# A minibinder for ribosomal RNA large subunit methyltransferase H

The target is ribosomal RNA large subunit methyltransferase H from Acidobacteriota.

Target sequence: MKIQLLSVGKPKDVEAGRLHDRYAERVRQLGVPWDCRWVPEERLGSKYSDAHVRQREARSLLATLDARDRVIALHPAGTLRDTEQLARELPGWCRPRGVFVIGGPTGLHDDVLERSHLVWSLSPLTFPHELARVVLAEQLYRALSLQRGLPYHKA

Starting binder sequence: GFSKEEIKKFIGKELYEMFEDSLKEFLKSINSKEEKEKYLKEIEFMISNYEKLAKNGDASDVSLFMLVLFREWREEVRKL

Backbone model:
């Protein structure tokens, strides 16, 4: 079981980074490898459509993937899950490696969604991408703790 | 629970402002009664998940923060 977080754009926010790292480190302490990777955000100017930006970002994202990766696209049109559902499903998502994909400001291209094993919605509203990283890390740590019957670490 | 000022302290001013901007854009995107009802059901699903965690004593500070945000979003959608 391995987890990779794959994002469009380099994370920059100090507070979000500290919160994310807190939960990512707790996941690692459970013996689950967690690493982060990012691809450049496409900045093509106002002349190019959002769809064109998504397509170029998709090419970058897809180029990083191993054929055996299980890809979980984070997208508001995906399926919501409560904590119990996530705890039951998560092991199947991350073997051999679960790659959780967060798109850029223009969203994810259909090519990424088609490559995905599933499409997961963290919220009906789109989170700012750096907060999506925090929520994801906390949710995965909570799901792993529940699955293993461990006391969840509060605050 | 967290107040709005505690939320800003928790995640920082910049990220909080991005949230408020996201909420404004989301509210503008809702153009029908059917969409409004759909989103309220989805927001209620998320609130129920986080309330269950809080009731069971399992809430983290991030979970409590998310509960406050979803409750605020629910109220703004209800006003539409």
């Amino acid at each position: 079981m391995k987890i990779q977080l794959l994002s469009v754009g380099k994370p920059k926010d100090v507070e979000a980074g500290r919160l994310h790292d807190r939960y990512a480190e707790r996941v690692r302490q459970l013996g689950v490898p967690w690493d982060c990777r990012w691809v450049p955000e496409e900045r093509l100017g106002s002349k190019y459509s959002d769809a064109h930006v998504r397509q170029r970002e998709a090419r970058s994202l897809l180029a990083t993937l191993d054929a055996r990766d299980r890809v979980i696209a984070l997208h508001p049109a995906g399926t919501l899950r409560d904590t119990e559902q996530l705890a039951r499903e998560l092991p199947g998502w991350c073997r051999p490696r679960g790659v959780f994909v967060i798109g850029g400001p223009t969203g994810l291209h259909d090519d990424v969604l088609e490559r995905s094993h599933l499409v997961w919605s963290l919220s009906p509203l789109t989170f700012p991408h750096e907060l999506a990283r925090v929520v994801l890390a906390e949710q995965l740590y909570r799901a792993l703790s529940l699955q293993r019957g461990l006391p969840y670490h509060k605050a | 629970g967290f107040s709005k000022e505690e939320i800003k302290k928790f995640i920082g001013k910049e990220l909080y402002e991005m949230f408020e901007d996201s909420l404004k854009e989301f509210l503008k995107s809702i153009n029908s009664k059917e969409e409004k009802e759909k989103y309220l059901k989805e927001i209620e699903f998320m609130i129920s998940n986080y309330e269950k965690l809080a009731k069971n004593g399992d809430a983290s500070d991030v979970s409590l923060f998310m509960l406050v945000l979803f409750r605020e979003w629910r109220e703004e959608v209800r006003k539409l």

All structures and effects on binding described here come from computational prediction, with no laboratory test behind them.

## Helices 2 and 3 and the loop before helix 4

The first step makes three substitutions in the binder: I43N, M46Y and D58P. In helix 3, I43 rests against target L125 and M46 against target L80, while the backbone of loop residue D58 hydrogen-bonds to target R142. Following these substitutions, the complex is predicted to be less stable, so the starting design remains the current lead.

Y46 reaches further, adding contacts from target S121 to P124. However, N43 gives up L125, P58 only grazes the target, and the backbone bond from binder G57 to target K154 disappears. The lost hydrophobic contact and a stiffer loop may outweigh what the tyrosine adds.

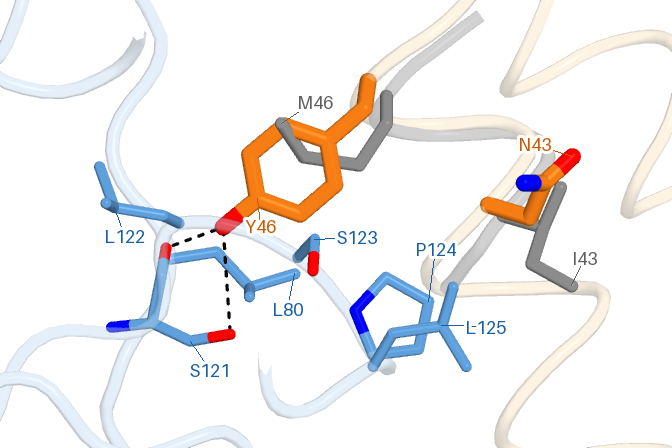
M46Y and I43N beside target L80 and S121 to L125, with old side chains in gray, new ones in orange and target residues in blue. The close-ups each come from a single predicted structure, whose polar contacts are dashed; only those that persist from model to model count as bonds in the text.

Next come F26I and S63Y. F26, in helix 2, leans on target L125, and S63, in helix 4, only brushes target E138 and R142. The variant is expected to lose affinity and is set aside.

I26 still meets L125, and Y63 now lies against R142, so the contacts do not explain the loss. A β-branched residue may sit poorly in helix 2, or the tyrosine may be too bulky for its site.

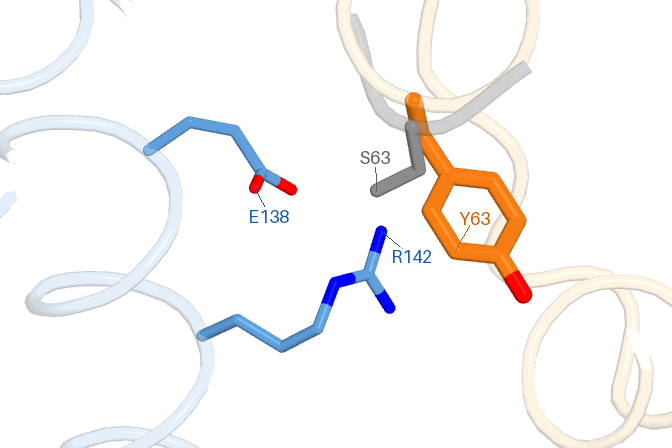
S63Y with target E138 and R142.

Step 3 combines I11S, E42N and A59P. I11 lightly touches target D13, E15 and L19, E42 in helix 3 lies against target L80 and P124, and loop residue A59 skims target R142 and K154. The model suggests that this set hinders recognition of the target, and it is not kept.

N42 retains both partners and S11 remains marginal. P59 has no lasting contact, and its neighbours suffer: G57 loses its bond to target K154, and S60 leaves target Y152. The proline may distort the loop, though the other substitutions could contribute.

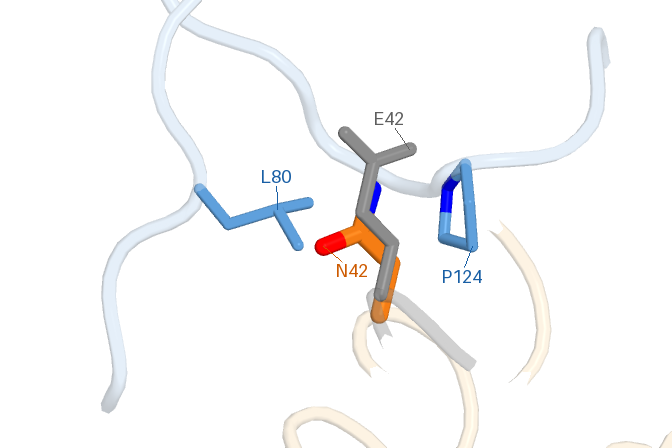
E42N with target L80 and P124.

Step 4 tries E42Q, L53I and S60T. E42 touches target L80 and P124, L53 in helix 3 rests on target R142, and loop residue S60 hydrogen-bonds to target E138 while touching Y152. The predicted outcome for engagement of the target is an improvement, and the variant becomes the current lead.

Q42 and I53 keep the same partners. T60 preserves the bond to E138 and the contact with Y152, and also reaches target Y23. Threonine plausibly suits this spot because it keeps a hydroxyl for the carboxylate and adds a methyl group near the aromatic rings, but the gain belongs to all three substitutions together.

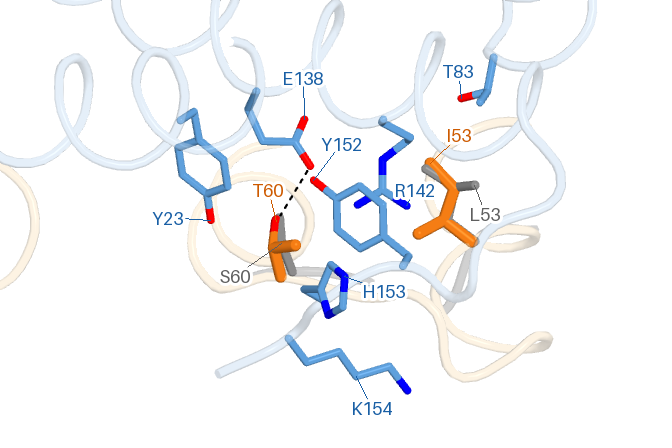
S60T and L53I among target residues including Y23, E138, R142 and Y152.

Step 5 introduces E14R, Q42H and N49Y. E14 sits near the like charge of target D13, and Q42 touches target L80 and P124. N49, in helix 3, lies against target D82 and hydrogen-bonds to both the backbone and side chain of T83. This variant is dropped, as it is predicted to bind worse.

R14 removes the charge repulsion but finds no partner. H42 adds a hydrogen bond to target S121, and Y49 reaches target Q139 while giving up the bond to the T83 backbone. Binder M46 also loses target L80, which suggests that the new rings disturb the seating of helix 3.

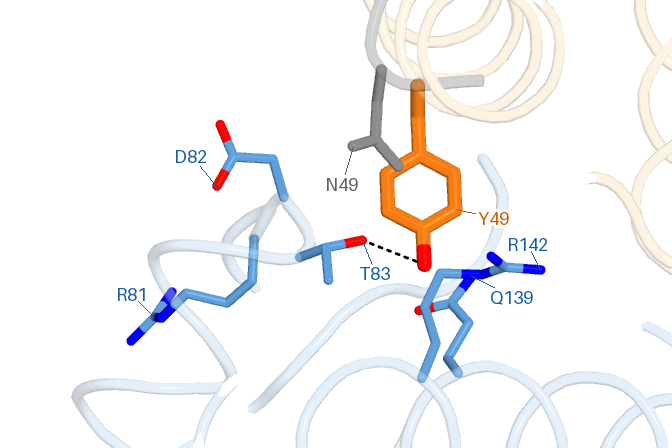
N49Y with target R81, D82, T83, Q139 and R142.

## Positions 60 and 70 and the surface around target L125

Step 6 pairs T60V with F70R. T60 bonds to target E138 and touches Y23 and Y152, while F70 in helix 4 rests on target S123. With these substitutions the modelled complex is much less stable, and the current lead stands.

V60 has no lasting target contact, and R70 only grazes target L122 and F127. Binder D58 also loses its bond to target R142, and binder F65 leaves target L131. Valine is about the size of threonine but lacks the hydroxyl that serves E138, and arginine brings a charge to a largely nonpolar surface. Either could account for the large loss.

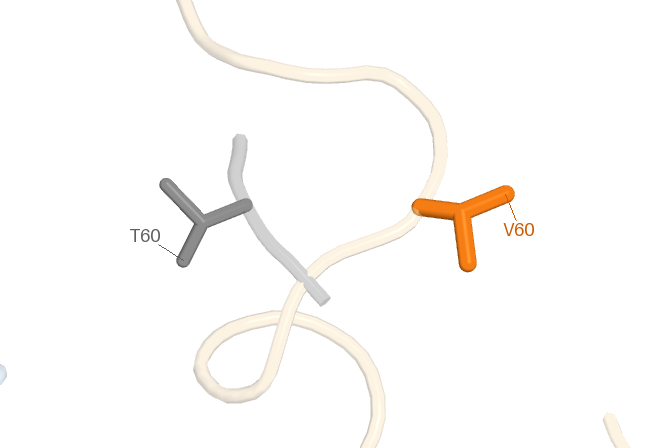
T60V, with the old binder laid onto the new pose and no target residue close enough to be drawn.

Step 7 makes M18K and F70M. M18, in helix 2, touches target P128, and F70 touches target S123. The variant is expected to keep about the affinity of the current lead, which stays in place.

Both contacts survive. The aliphatic stem of lysine can probably stand in for methionine against the proline, and position 70 appears not to need an aromatic ring.

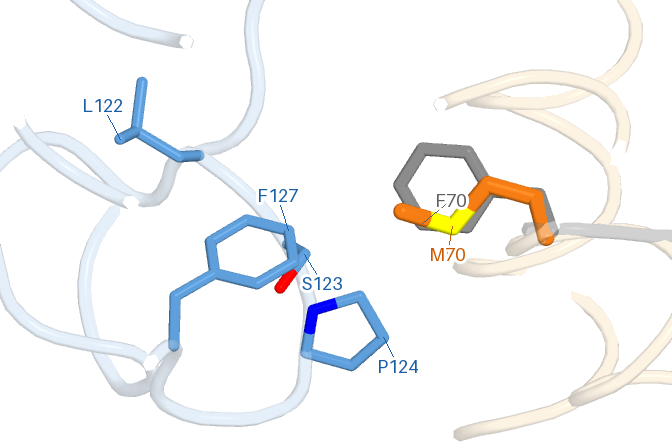
F70M with target L122, S123, P124 and F127.

F26L and I53A follow, replacing side chains that lie against target L125 and R142, respectively. The model suggests that the pair has little effect on recognition, and it is not adopted.

L26 holds on to L125, whereas A53 hardly reaches R142. Binder D58 and S63 lose their bonds to R142 as well, while binder S22 gains one to the backbone of target T126. Either the contacts with R142 matter little or gains elsewhere offset them.

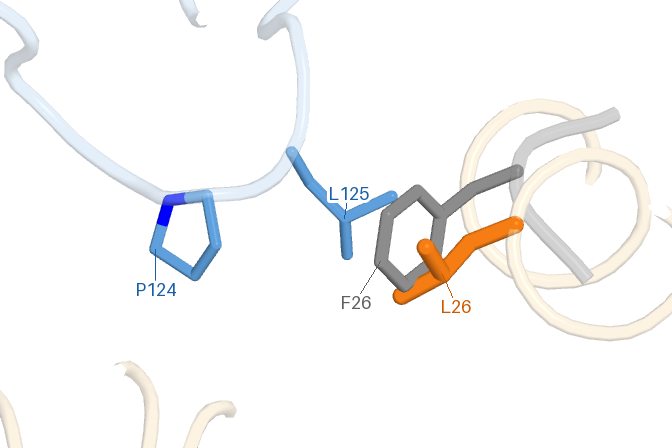
F26L with target P124 and L125.

Step 9 is the single substitution W73V in helix 4, where the tryptophan covers target S123, L125 and F127. The predicted result is better engagement of the target, and V73 joins the current lead.

The valine itself makes no lasting target contact. Instead, binder F19 settles against target L125 and F127, and binder S22 hydrogen-bonds to the backbone of target T126. A likely reading is that the bulky indole keeps helix 2 from seating closely, so a residue can touch the target extensively and still be worth shrinking.

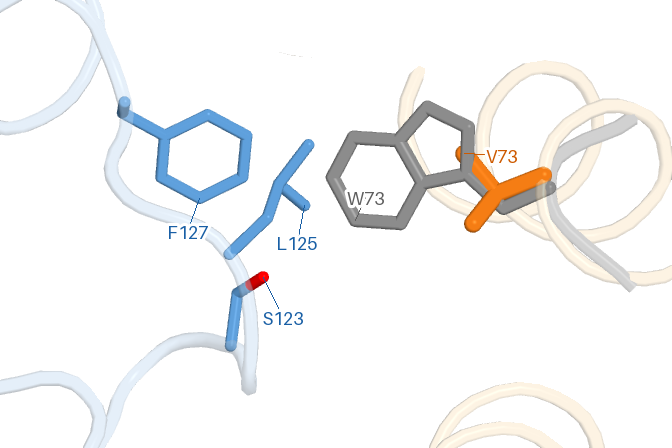
W73V with target S123, L125 and F127.

## The polar face of helix 3 and the start of helix 4

Step 10 combines N49M and F70M. N49 touches target D82 and hydrogen-bonds to T83, and F70 now rests on both target S123 and F127. The prediction shows neither gain nor loss, so the current lead is unchanged.

M49 stays against D82 without the bonds to T83, and M70 keeps F127. Those hydrogen bonds seem dispensable, perhaps because polar groups at this site can be satisfied by water instead.

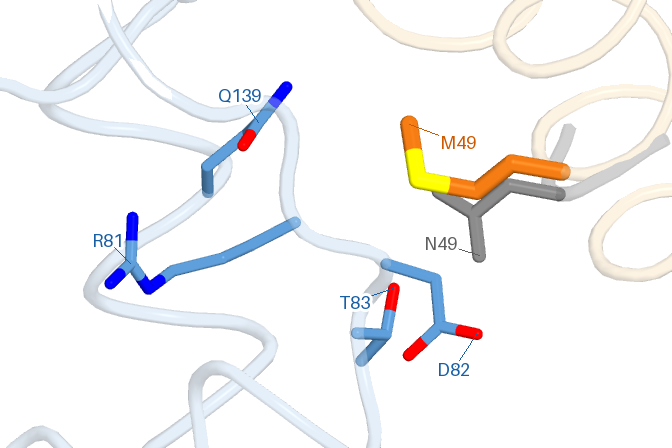
N49M with target R81, D82, T83 and Q139.

Y50M removes a helix 3 tyrosine that hydrogen-bonds to target Q139. Following this substitution, the complex is predicted to be about equally stable, and Y50 is retained.

M50 has no persistent contact with the target, and nothing else shifts. Because the substitution is made alone, it is fairly direct evidence that the bond to Q139 adds little in the model.

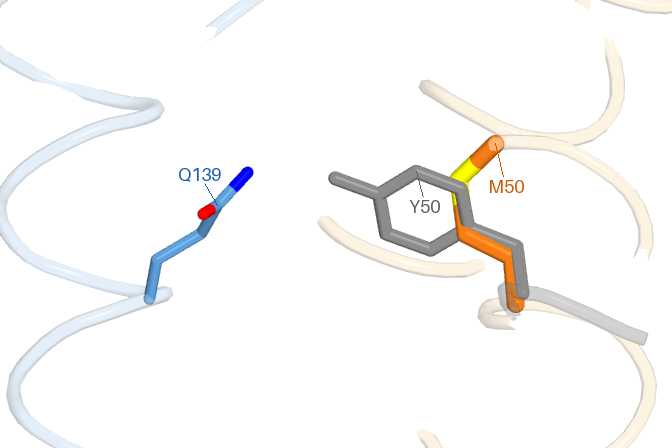
Y50M with target Q139.

Step 12 brings together I43W, N49E and V62H. I43 now only skims target P124, N49 touches target D82 and bonds to T83, and V62 in helix 4 nestles among target Y23, V134 and E138. The variant is predicted to lose a great deal of affinity and is discarded.

W43 spreads over target S123 to L125, E49 places a negative charge beside D82, and H62 keeps the valine's neighbours. Binder T60 loses target Y23, and binder D58 loses its bond to target R142. Charge repulsion, a larger and more polar residue at 62, and renewed bulk near L125 are all plausible causes that this step cannot separate.

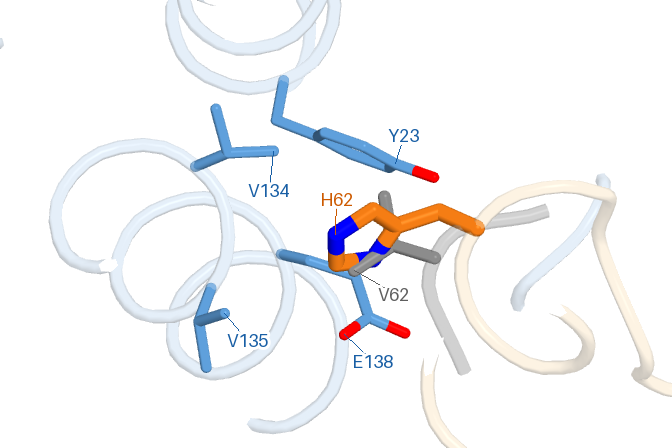
V62H with target Y23, V134, V135 and E138.

Step 13 stays within helix 4, with V62A, L69K and F70I. V62 contacts target Y23, V134 and E138, L69 grazes target F127, and F70 lies on target S123 and F127. The model suggests that these substitutions hinder recognition, and none is carried forward.

A62 no longer reaches V134, K69 has no stable partner, and I70 only brushes S123. Binder D61 also loses a hydrogen bond to target Y23. Thinner hydrophobic packing along the helix is the probable cause.

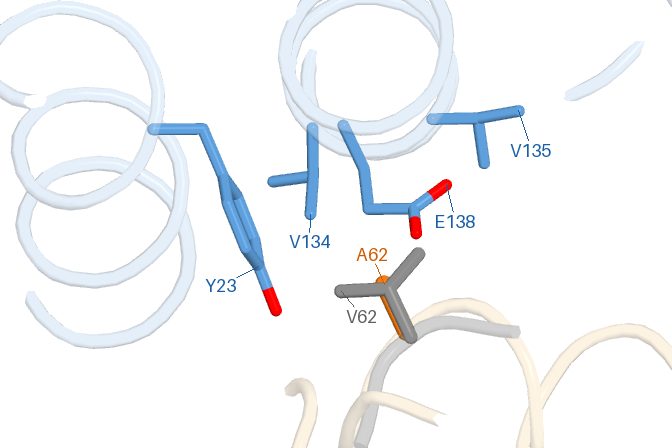
V62A with target Y23, V134, V135 and E138.

M46L and I53V alter two helix 3 residues: M46 touches target L80 and S123, and I53 touches target R142. Predicted engagement is essentially unchanged, and the current lead stays.

L46 keeps L80 but not S123, and V53 still meets R142. Both sites seem to accept a similar aliphatic side chain.

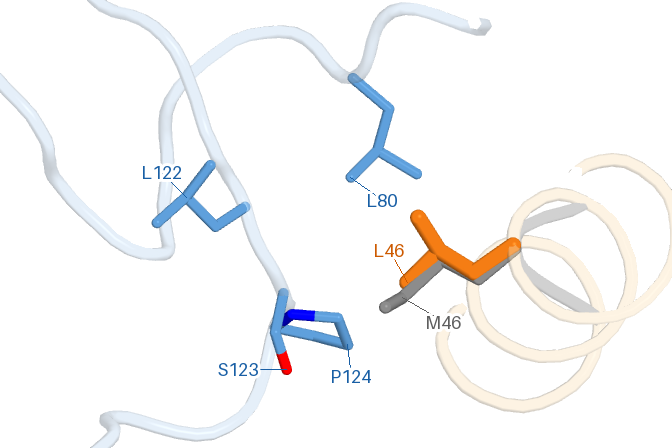
M46L with target L80, L122, S123 and P124.

## Helix 2, the loops and the start of helix 3

Step 15 tests S22D and D58R. S22 hydrogen-bonds to the backbone of target T126, while D58 touches target Y152 and bonds through its own backbone to target R142. The variant shows no predicted gain or loss in binding and is not taken up.

D22 touches T126 without the hydrogen bond, and R58 keeps only Y152. Tolerance of a charge reversal suggests that the negative charge at 58 is not critical.

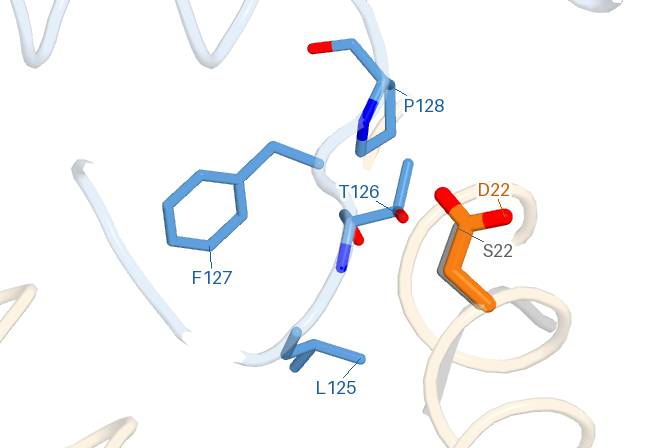
S22D with target L125, T126, F127 and P128.

E35L changes a helix 3 residue that has no regular contact with the target. The modelled complex is about as stable as before, so E35 remains.

The leucine does not reach the target either. A few contacts elsewhere come and go with no net effect, as might be expected for a position away from the interface.

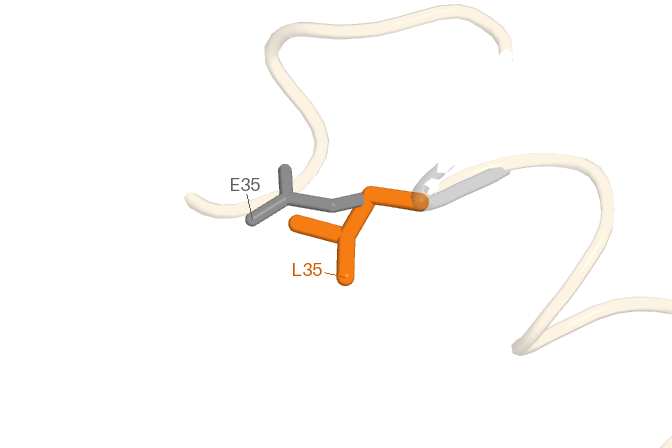
E35L, with no target residue close enough to be drawn.

Step 17 pairs S3T with F19L. S3, near the binder's N terminus, is clear of the target, whereas F19 in helix 2 lies against target L125, F127 and P128. The variant is predicted to gain affinity and becomes the current lead.

T3 remains out of contact. Binder L19 keeps the phenylalanine's partners and adds target L131. In helix 4, L69 now rests on target F127, and V62 shifts from target V134 to V135. The smaller, more flexible leucine probably fits this hydrophobic patch better, although a contribution from S3T cannot be excluded.

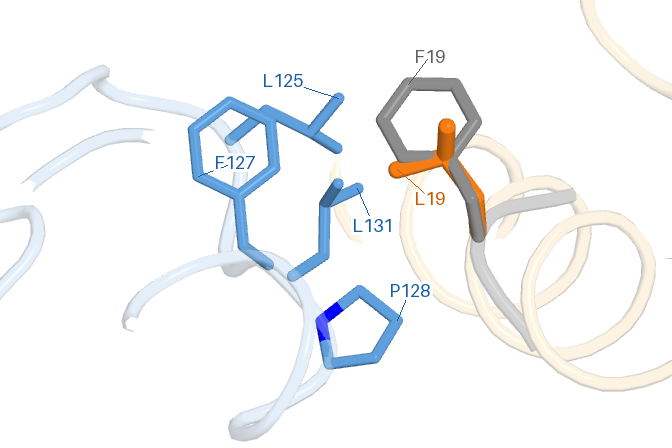
F19L with target L125, F127, P128 and L131.

S22N replaces the serine that hydrogen-bonds to the backbone of target T126. The model suggests that recognition is about the same, and S22 is kept.

N22 makes the same bond, while binder F26 slips off target L125. The amide apparently does the hydroxyl's job with no added benefit.

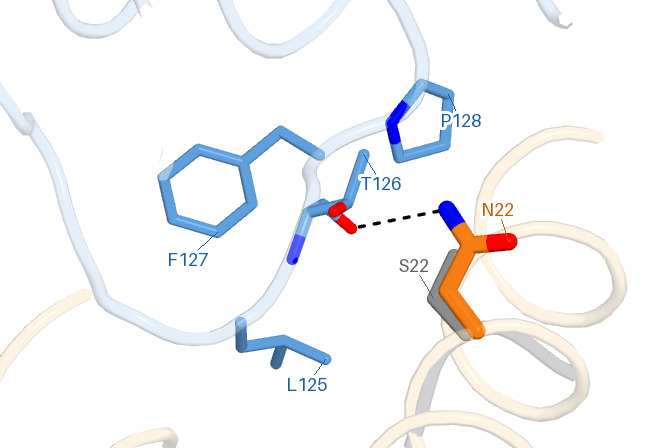
S22N with target L125, T126, F127 and P128.

## The whole interface

The best design is the lead from step 17, carrying S3T, F19L, E42Q, L53I, S60T and W73V. It is predicted to bind far better than the starting design, and its modelled interface is confident.

Final binder sequence: GFTKEEIKKFIGKELYEMLEDSLKEFLKSINSKEEKEKYLKQIEFMISNYEKIAKNGDATDVSLFMLVLFREVREEVRKL

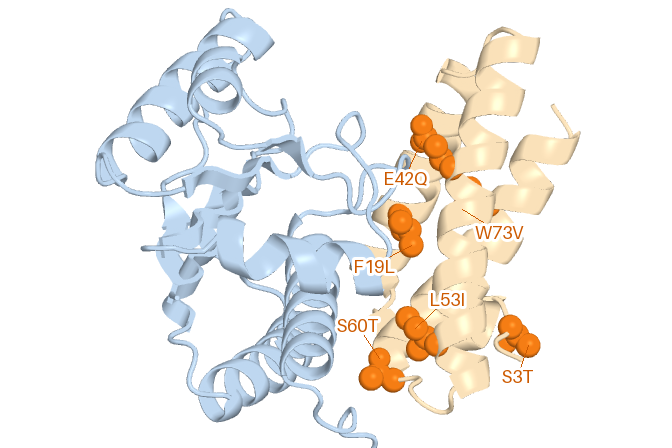
The final complex, with the target in pale blue, the binder in pale orange and the side chains that differ from the start as orange spheres.

The predictions favor well-fitted hydrophobic side chains over the target surface formed by P124, L125, F127, P128, L131 and V135. Binder L19, F26, F65, M66, L69 and F70 cover it, while F45 and M46 lie against target L80. Leucine at 19 and the small valine at 73 are favored over the original aromatics. Leucine is tolerated at 26 and 46, and methionine at 70.

Near target Y23, E138 and Y152, the predictions favor threonine at binder position 60, offering both a hydroxyl and a methyl group, and a compact hydrophobic valine at 62. The hydrogen bonds made by binder S22, N49 and Y50 appear less important, and position 53 accepts several aliphatic sizes.

The features to avoid are less certain, because they come from steps with several substitutions. The predictions disfavor variants with proline at binder 58 or 59, no hydroxyl at 60, histidine or alanine at 62, a positive charge at 69 or 70, a negative charge at 49 beside target D82, or new rings at 42, 43, 46, 49 or 63. On this target, a close fit appears to matter more than added bulk.